Mutating a nanobody against a Chlorobium TusA family protein

The nanobody covers a patch of helix, strand and loop on its target, a TusA family sulfurtransferase from Chlorobium. A helix with both nonpolar and charged side chains lies beside an exposed strand, and a glutamate-bearing loop leads into that helix. Every structure and outcome here is computed, and none comes from a binding measurement.

Target sequence: MKTLRRLFLANHDIAYTLDVQGISCPANAVRVKAAVGELKDGELLEVLVDEGEAVLRVARTLKDSGYRIVKVEPREQGLSVIVSKK

Starting nanobody: DVQLVESGGGLVHPGGSLRLSCAASGRGLIPVVMGWFRQAPGKDREFVAAISGYRGRTYYADSVQGRFTISRDNDKNSVYLQMNSLKPEDTAVYYCAALVLDPGGGLSTFDLYWGRGTQVTVSS

Modelled complex:
Amino acid sequence: MKTLRRLFLANHDIAYTLDVQGISCPANAVRVKAAVGELKDGELLEVLVDEGEAVLRVARTLKDSGYRIVKVEPREQGLSVIVSKK
Amino acid sequence: DVQLVESGGGLVHPGGSLRLSCAASGRGLIPVVMGWFRQAPGKDREFVAAISGYRGRTYYADSVQGRFTISRDNDKNSVYLQMNSLKPEDTAVYYCAALVLDPGGGLSTFDLYWGRGTQVTVSS
């Protein structure tokens, strides 16, 4: 089943998932900044984050630190944000 | 490129009202979240309000809850901030922010865009 393997392969490089849902600013952004700093080339970080203020502040922190947001998907609650190095 | 253009700022007395508008320019834009931040002189940029593109949920800073209302017009890729019962502490430059799927083609990425800001002054 090529479709299922493509979905699996799309998540293949995720090194780890950081869940910051329910954590207020700035603590959520601090955790995200720490986690992306540990990324190696080719690794992706998945961040689970609340909509509204949290995702906007996390996005600002990632942009200011030079990281790319390569995917954003809605979840039942909040968002999944996939981050890569430059 | 995506541009955010704010309008509607001005000078008002305490207790007054203003309505800010922010229009996102560009074709094929898919805003994930749009919102407003504000910055008073010498202070950090402070969250005001946001509206989700996926579910339309609204979010407010405690300091504006019940006085400000955020809304959006999907057809115009615009977001609005209705500000009622304004206080001197609401004085700031108000910035529109949007997390948007970049329409740059084959390397689709998401990026955060800011407007240039619009001044709101609440003074006796």

Residues are numbered sequentially along each chain, without an antibody numbering scheme. At the start, the nanobody's CDR2 meets target Glu51, Gly52 and Pro74. CDR1 and the framework rest against the helix around target Leu56, while CDR3 spans that helix and the strand from Ile69 to Val72. All mutations are in the nanobody, and each mutant is built on and compared with the current lead, the best design so far.

Mutant 1. T109R leaves the modelled interaction about the same. In CDR3, Thr109 only grazes target Arg68 and Ile69, and the arginine grazes Ile69 alone. The longer, charged side chain finds no partner, and the starting design remains the current lead.

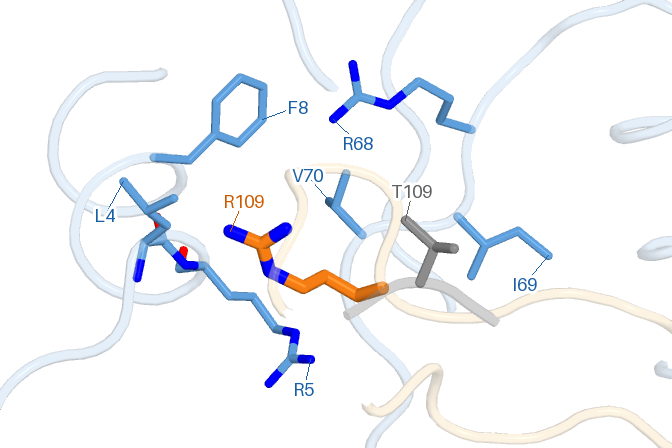
T109R near target Arg68, Ile69 and Val70, with the old side chain in gray, the new one in orange and target residues in blue. Only one of the repeated predictions is pictured each time, with dashes for its possible hydrogen bonds; some don't hold up in repeat predictions, and the text doesn't count them.

Mutant 2. P103G+F110Y+L112P, all in CDR3, makes the modelled interaction stronger. Position 103 has no stable target contact before or after. Like the phenylalanine, Tyr110 forms a backbone-to-backbone hydrogen bond with target Ile69 and lies along the strand through Val72. Pro112 keeps the leucine's contacts with target Ala59 and Arg60 and adds Lys63. Elsewhere, nanobody Tyr54 gains target Val72, and nanobody Leu107 gains target Arg5 and Phe8. Moving a proline within the loop may help it settle, but no single mutation can be credited. All three are carried forward in the current lead.

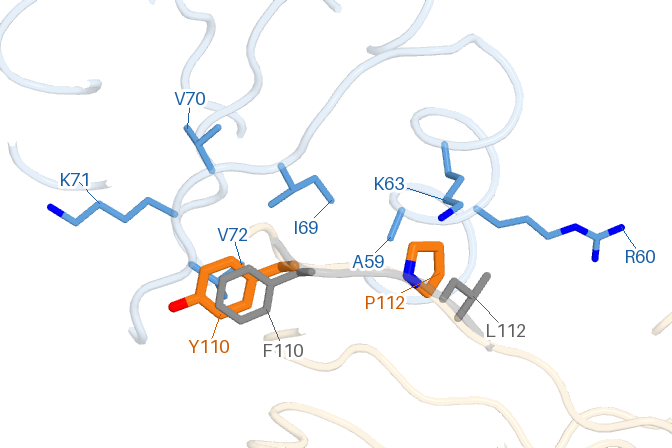
F110Y and L112P with target Ala59, Arg60, Lys63 and Ile69 to Val72.

Mutant 3. With G104S, the modelled interaction is essentially unchanged. Neither glycine nor serine holds a contact from this CDR3 position, and nanobody Leu107 slips off target Arg5 at no evident cost. The serine is not kept.

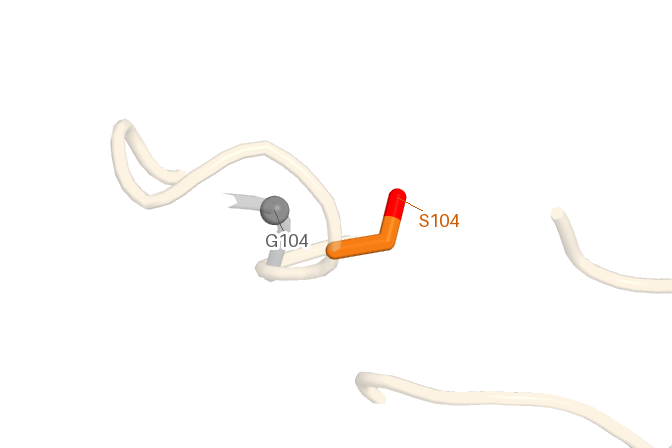
G104S, with no target residue near enough to draw.

Mutant 4. R55K makes little difference to the modelled interaction. Arg55 in CDR2 donates a hydrogen bond to the backbone of target Arg75, whereas lysine keeps the charge but makes no lasting contact. That bond therefore seems to contribute little. The current lead retains arginine.

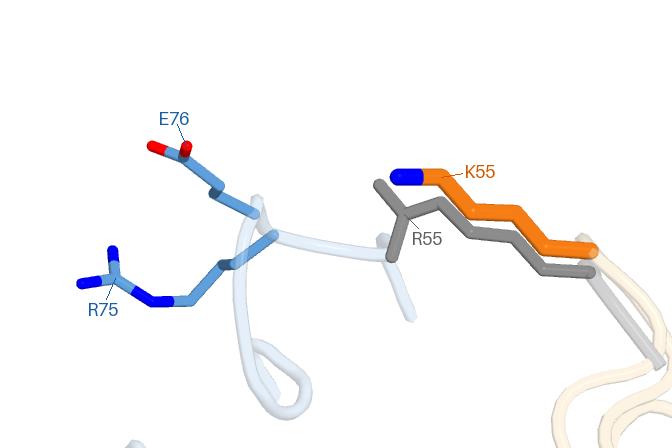
R55K beside target Arg75 and Glu76.

Mutant 5. S52N+Y54R+Y110V weakens the modelled interaction. In CDR2, Asn52 preserves the serine's hydrogen bond to target Glu51 and adds packing. Tyr54 hydrogen-bonds to the backbone of target Val72 and nestles against Val72, Pro74 and Leu79, but arginine retains only Pro74. In CDR3, Val110 keeps the backbone bond to target Ile69 and loses Val70. Nanobody Arg57 gains a salt bridge to target Glu51, while nanobody Val33 and Leu107 lose target Val55 and Arg5, respectively. Removing two aromatic rings plausibly costs more than the new contacts return, and the mutant is dropped.

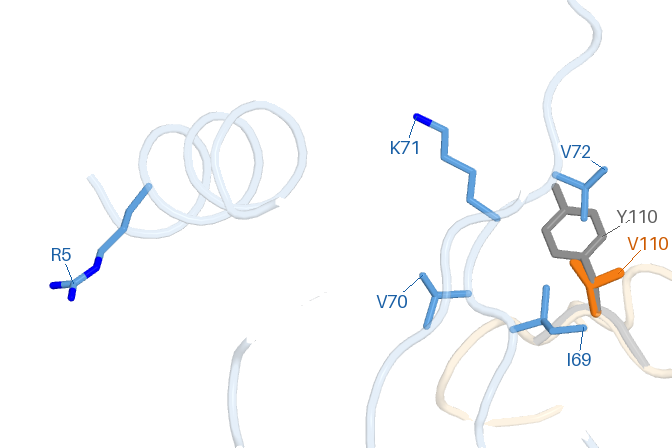
Y110V with target Arg5 and Ile69 to Val72.

Mutant 6. G106W makes the modelled interaction much weaker. Gly106 in CDR3 only brushes target Leu4, while tryptophan packs against it, and nanobody Tyr54 loses target Val72. These contacts hardly explain so large a drop. The loop may need glycine's flexibility or small size, and the glycine stays.

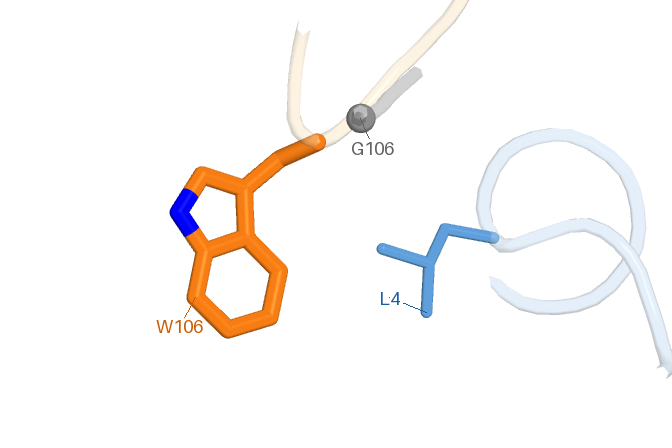
G106W next to target Leu4.

Mutant 7. For V33A+S52E+D111A, the modelled interaction is far weaker, and no reliable binding pose emerges. In the current lead, Val33 of CDR1 sits on target Val55 and Leu56, Ser52 hydrogen-bonds to target Glu51, and Asp111 pairs with target Lys63. The mutations shrink a hydrophobic contact, put a negative charge beside a glutamate and remove a salt bridge. Their separate effects are unknown, and none is kept.

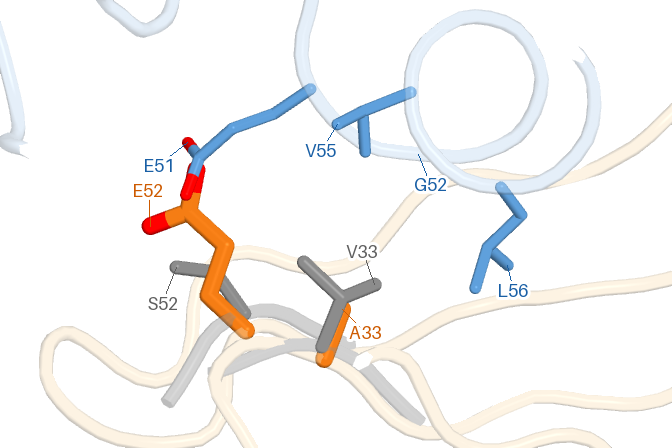
V33A and S52E laid onto the current lead's pose, with target Glu51, Gly52, Val55 and Leu56.

Mutant 8. The modelled interaction gets stronger with D111T. This CDR3 position trades its salt bridge with target Lys63 for packing against the same lysine. Nearby, nanobody Thr109 switches from packing against target Arg68 to hydrogen-bonding with it, and nanobody Leu107 loses target Arg5. An exposed salt bridge often earns little because both charges must shed water, so a neutral, branched side chain may fit better. Thr111 joins the current lead.

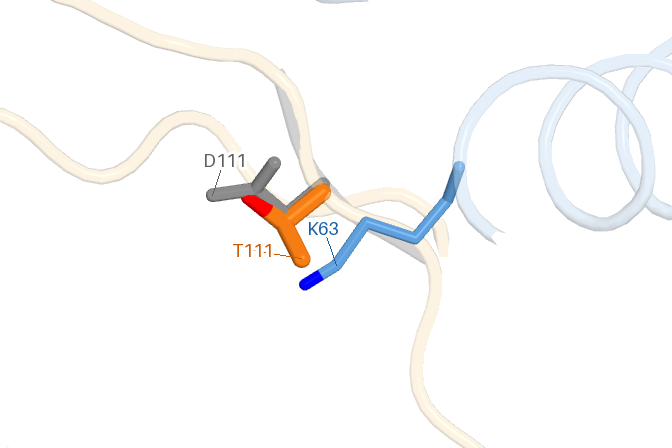
D111T beside target Lys63.

Mutant 9. P112D sharply weakens the modelled interaction. Pro112 rests on target Ala59, Arg60 and Lys63. Aspartate still packs against the first two, forms a salt bridge with Arg60 and makes a backbone hydrogen bond to Lys63. Nanobody Ala97 also gains target Leu56, but nanobody Val33, Tyr54 and Leu99 lose target Val55, Val72 and Ala59, respectively. The proline ring may hold CDR3 in a shape that supports nonpolar packing across the site, and it is retained.

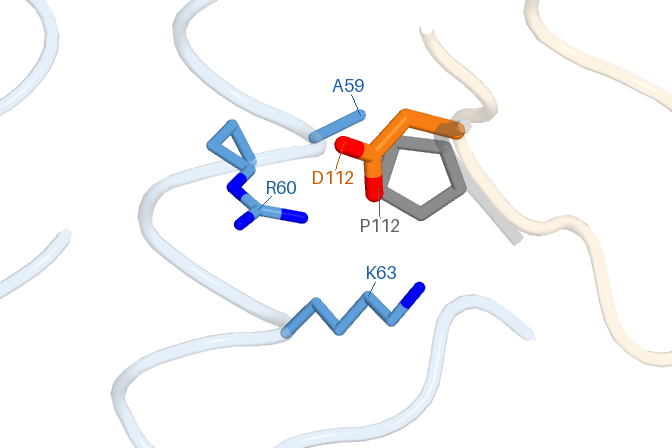
P112D against target Ala59, Arg60 and Lys63.

Mutant 10. G28N+G106P+P112D leaves the modelled interaction much weaker. Position 28 in CDR1 has no stable contact either way, and Pro106, like glycine, just skims target Leu4. Asp112 makes its backbone bond to target Lys63 without the Arg60 salt bridge. The three packing contacts lost in mutant 9 disappear again, despite gains by nanobody Val32, Ala97 and Leu107 on target Val72, Leu56 and Arg5, respectively. P112D alone could account for the drop, and the current lead stands.

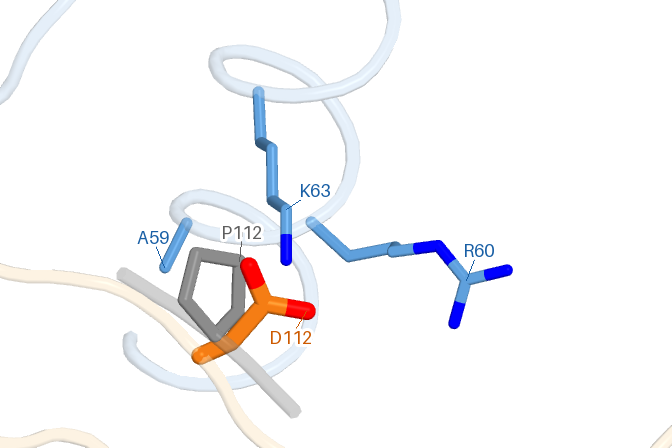
P112D in mutant 10, with target Ala59, Arg60 and Lys63.

Mutant 11. V32I+G106P+P112D gives a weaker modelled interaction. Val32 in CDR1 has no regular contact, while the longer isoleucine just reaches target Val72. Pro106 remains marginal at target Leu4, and Asp112 bonds to target Arg60 and Lys63. Nanobody Ala97 and Thr109 gain packing, but nanobody Val33, Leu99 and Leu107 lose target Val55, Ala59 and Phe8, respectively. Losing Pro112 is again the likely cost, and the mutant is set aside.

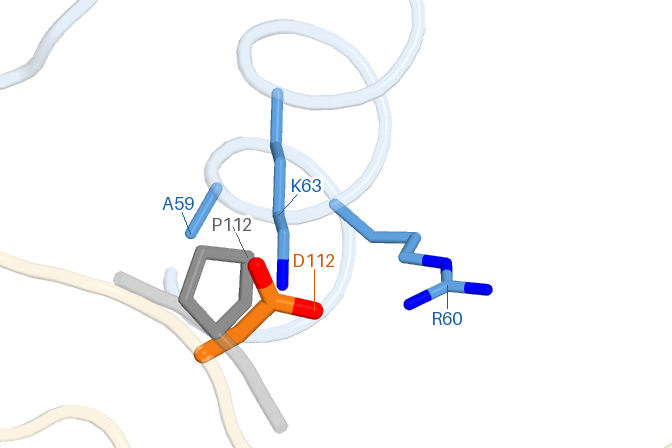
P112D in mutant 11, with target Ala59, Arg60 and Lys63.

Mutant 12. Under V32I+L101V+P112D, the modelled interaction weakens. Ile32 now packs against target Val72, Val101 in CDR3 gives up the leucine's faint contact with target Arg5, and Asp112 again bonds to target Arg60 and Lys63. Nanobody Leu99 loses target Ala59, as in every mutant carrying Asp112. Both mutants with Ile32 suffer less than P112D alone, which hints at partial compensation, though V32I is never tested by itself. These mutations are not adopted.

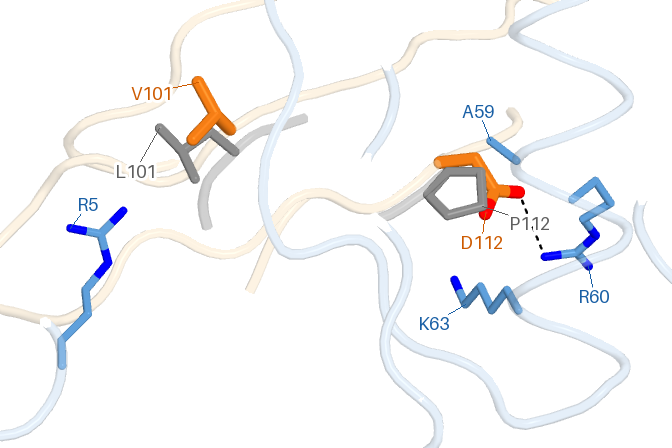
P112D and L101V with target Arg5, Ala59, Arg60 and Lys63.

Mutant 13. G53M has no clear effect on the modelled interaction. Neither residue at this CDR2 position engages the target. Nanobody Arg55 gains a hydrogen bond to the backbone of target Gly78, while nanobody Tyr54 loses its packing on target Val72. There appears to be room for a side chain but no benefit, so glycine remains.

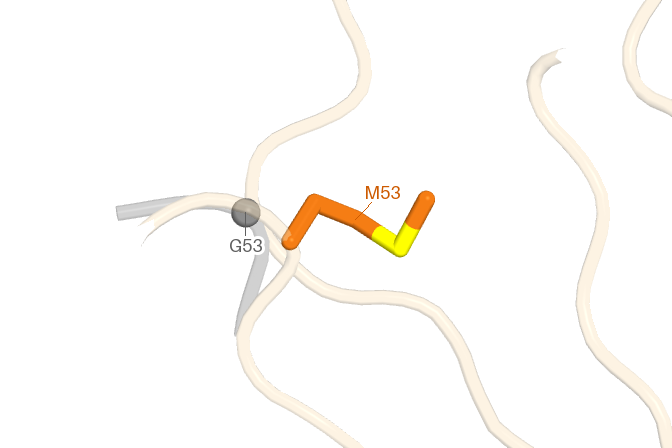
G53M, with no target residue close enough to show.

Mutant 14. L99G makes the modelled interaction far weaker, and the complex can no longer be placed with confidence. Leu99, near the start of CDR3, packs against target Ala59 on the helix. Glycine removes the whole side chain, probably leaving a cavity and loosening the base of the loop. The leucine stays.

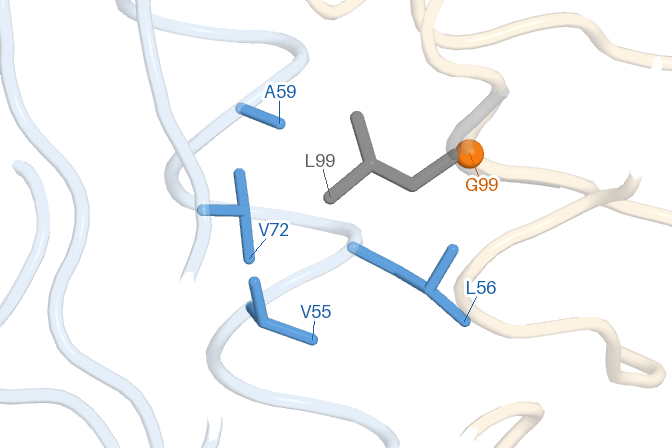
L99G with target Val55, Leu56, Ala59 and Val72.

Mutant 15. Y59W results in a weaker modelled interaction. Both rings at this CDR2 position cover target Glu51 and Gly52, but only tyrosine hydrogen-bonds to Glu51. Nanobody Tyr54 also loses packing on target Val72, and nanobody Thr109 loses its bond to target Arg68. The hydroxyl seems more useful here than a larger ring, and tyrosine is retained.

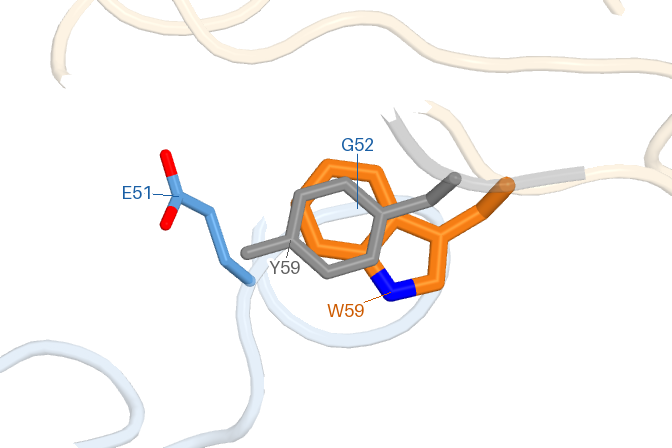
Y59W over target Glu51 and Gly52.

Mutant 16. The modelled interaction holds steady with S108Q. Ser108 in CDR3 lightly touches target Arg5, Arg68, Ile69 and Val70, and glutamine does the same except for Arg5. Nanobody Leu107 loses target Phe8 without apparent penalty. The longer polar side chain finds no firm contact and is not carried forward.

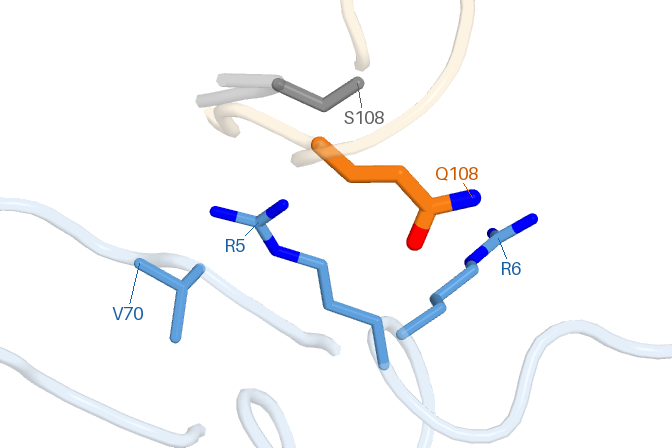
S108Q near target Arg5, Arg6 and Val70.

Mutant 17. S52N+Y54A+T111D greatly weakens the modelled interaction. Asn52 matches the serine's contacts with target Glu51, but Ala54 forfeits all that tyrosine does at target Val72, Pro74 and Leu79. Asp111 restores the salt bridge to target Lys63, while nanobody Thr109 loses its bond to target Arg68 and nanobody Val33 loses target Val55. This undoes the favorable change of mutant 8, and stripping away the ring probably adds to the damage. The current lead is unchanged.

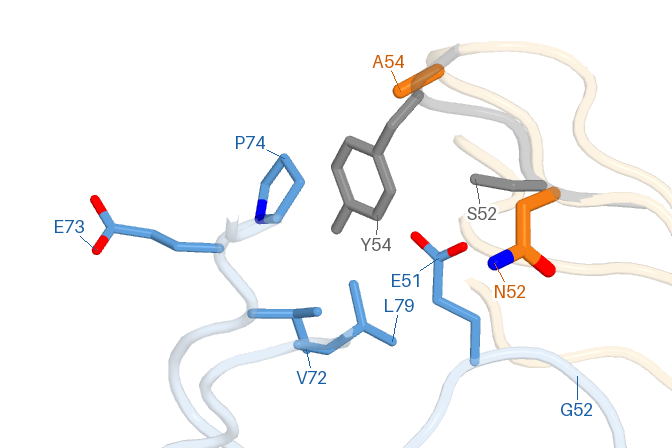
Y54A and S52N with target Glu51, Gly52, Val72, Glu73, Pro74 and Leu79.

Mutant 18. Y59N+L99H+L107Y yields a far weaker modelled interaction, with no dependable pose. Asn59 removes the ring that covers target Glu51 and Gly52, His99 brings a polar group to the contact with target Ala59, and Tyr107 enlarges a side chain that lies against target Phe8 and Arg68. Earlier mutants show that positions 59 and 99 are sensitive, but the blame cannot be divided here. None of the three is kept.

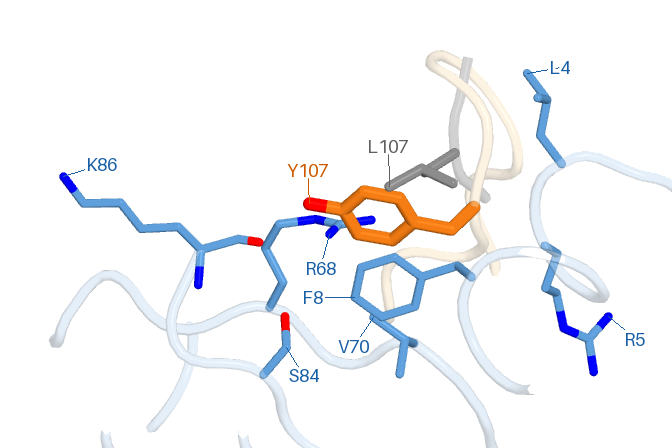
L107Y laid onto the current lead's pose, with target residues including Arg5, Phe8, Arg68 and Val70.

The best design overall is mutant 8, which carries P103G+F110Y+D111T+L112P, all in CDR3. Its modelled interaction is far stronger than that of the starting nanobody, and its interface is predicted with confidence.

Final nanobody: DVQLVESGGGLVHPGGSLRLSCAASGRGLIPVVMGWFRQAPGKDREFVAAISGYRGRTYYADSVQGRFTISRDNDKNSVYLQMNSLKPEDTAVYYCAALVLDGGGGLSTYTPYWGRGTQVTVSS

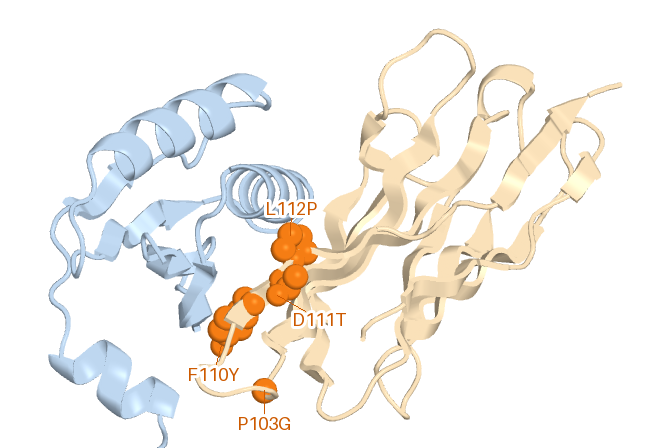
The final complex, with the target in pale blue, the nanobody in pale orange and side chains that differ from the start as orange spheres.

Along the target helix from Val55 to Lys63, the predictions favor close, largely nonpolar packing. The nanobody supplies it through Val33, Leu99, Thr111 and Pro112, supported by framework Phe37 and Trp114, which are never mutated. On the target strand, they favor keeping an aromatic residue at nanobody position 110, with its backbone paired to target Ile69, and Tyr54 against target Val72, Pro74 and Leu79, although both positions change only in combinations. At target Glu51, they favor neutral hydrogen-bond donors, as nanobody Ser52 and Tyr59 provide.

The changes tried at nanobody positions 53, 55, 104, 108 and 109 bring no predicted gain. The predictions argue against tryptophan at position 59 or 106, against removing the Leu99 side chain, and against aspartate at 111 or 112. Even beside the positive charges of target Arg60 and Lys63, they favor compact, uncharged side chains over salt bridges.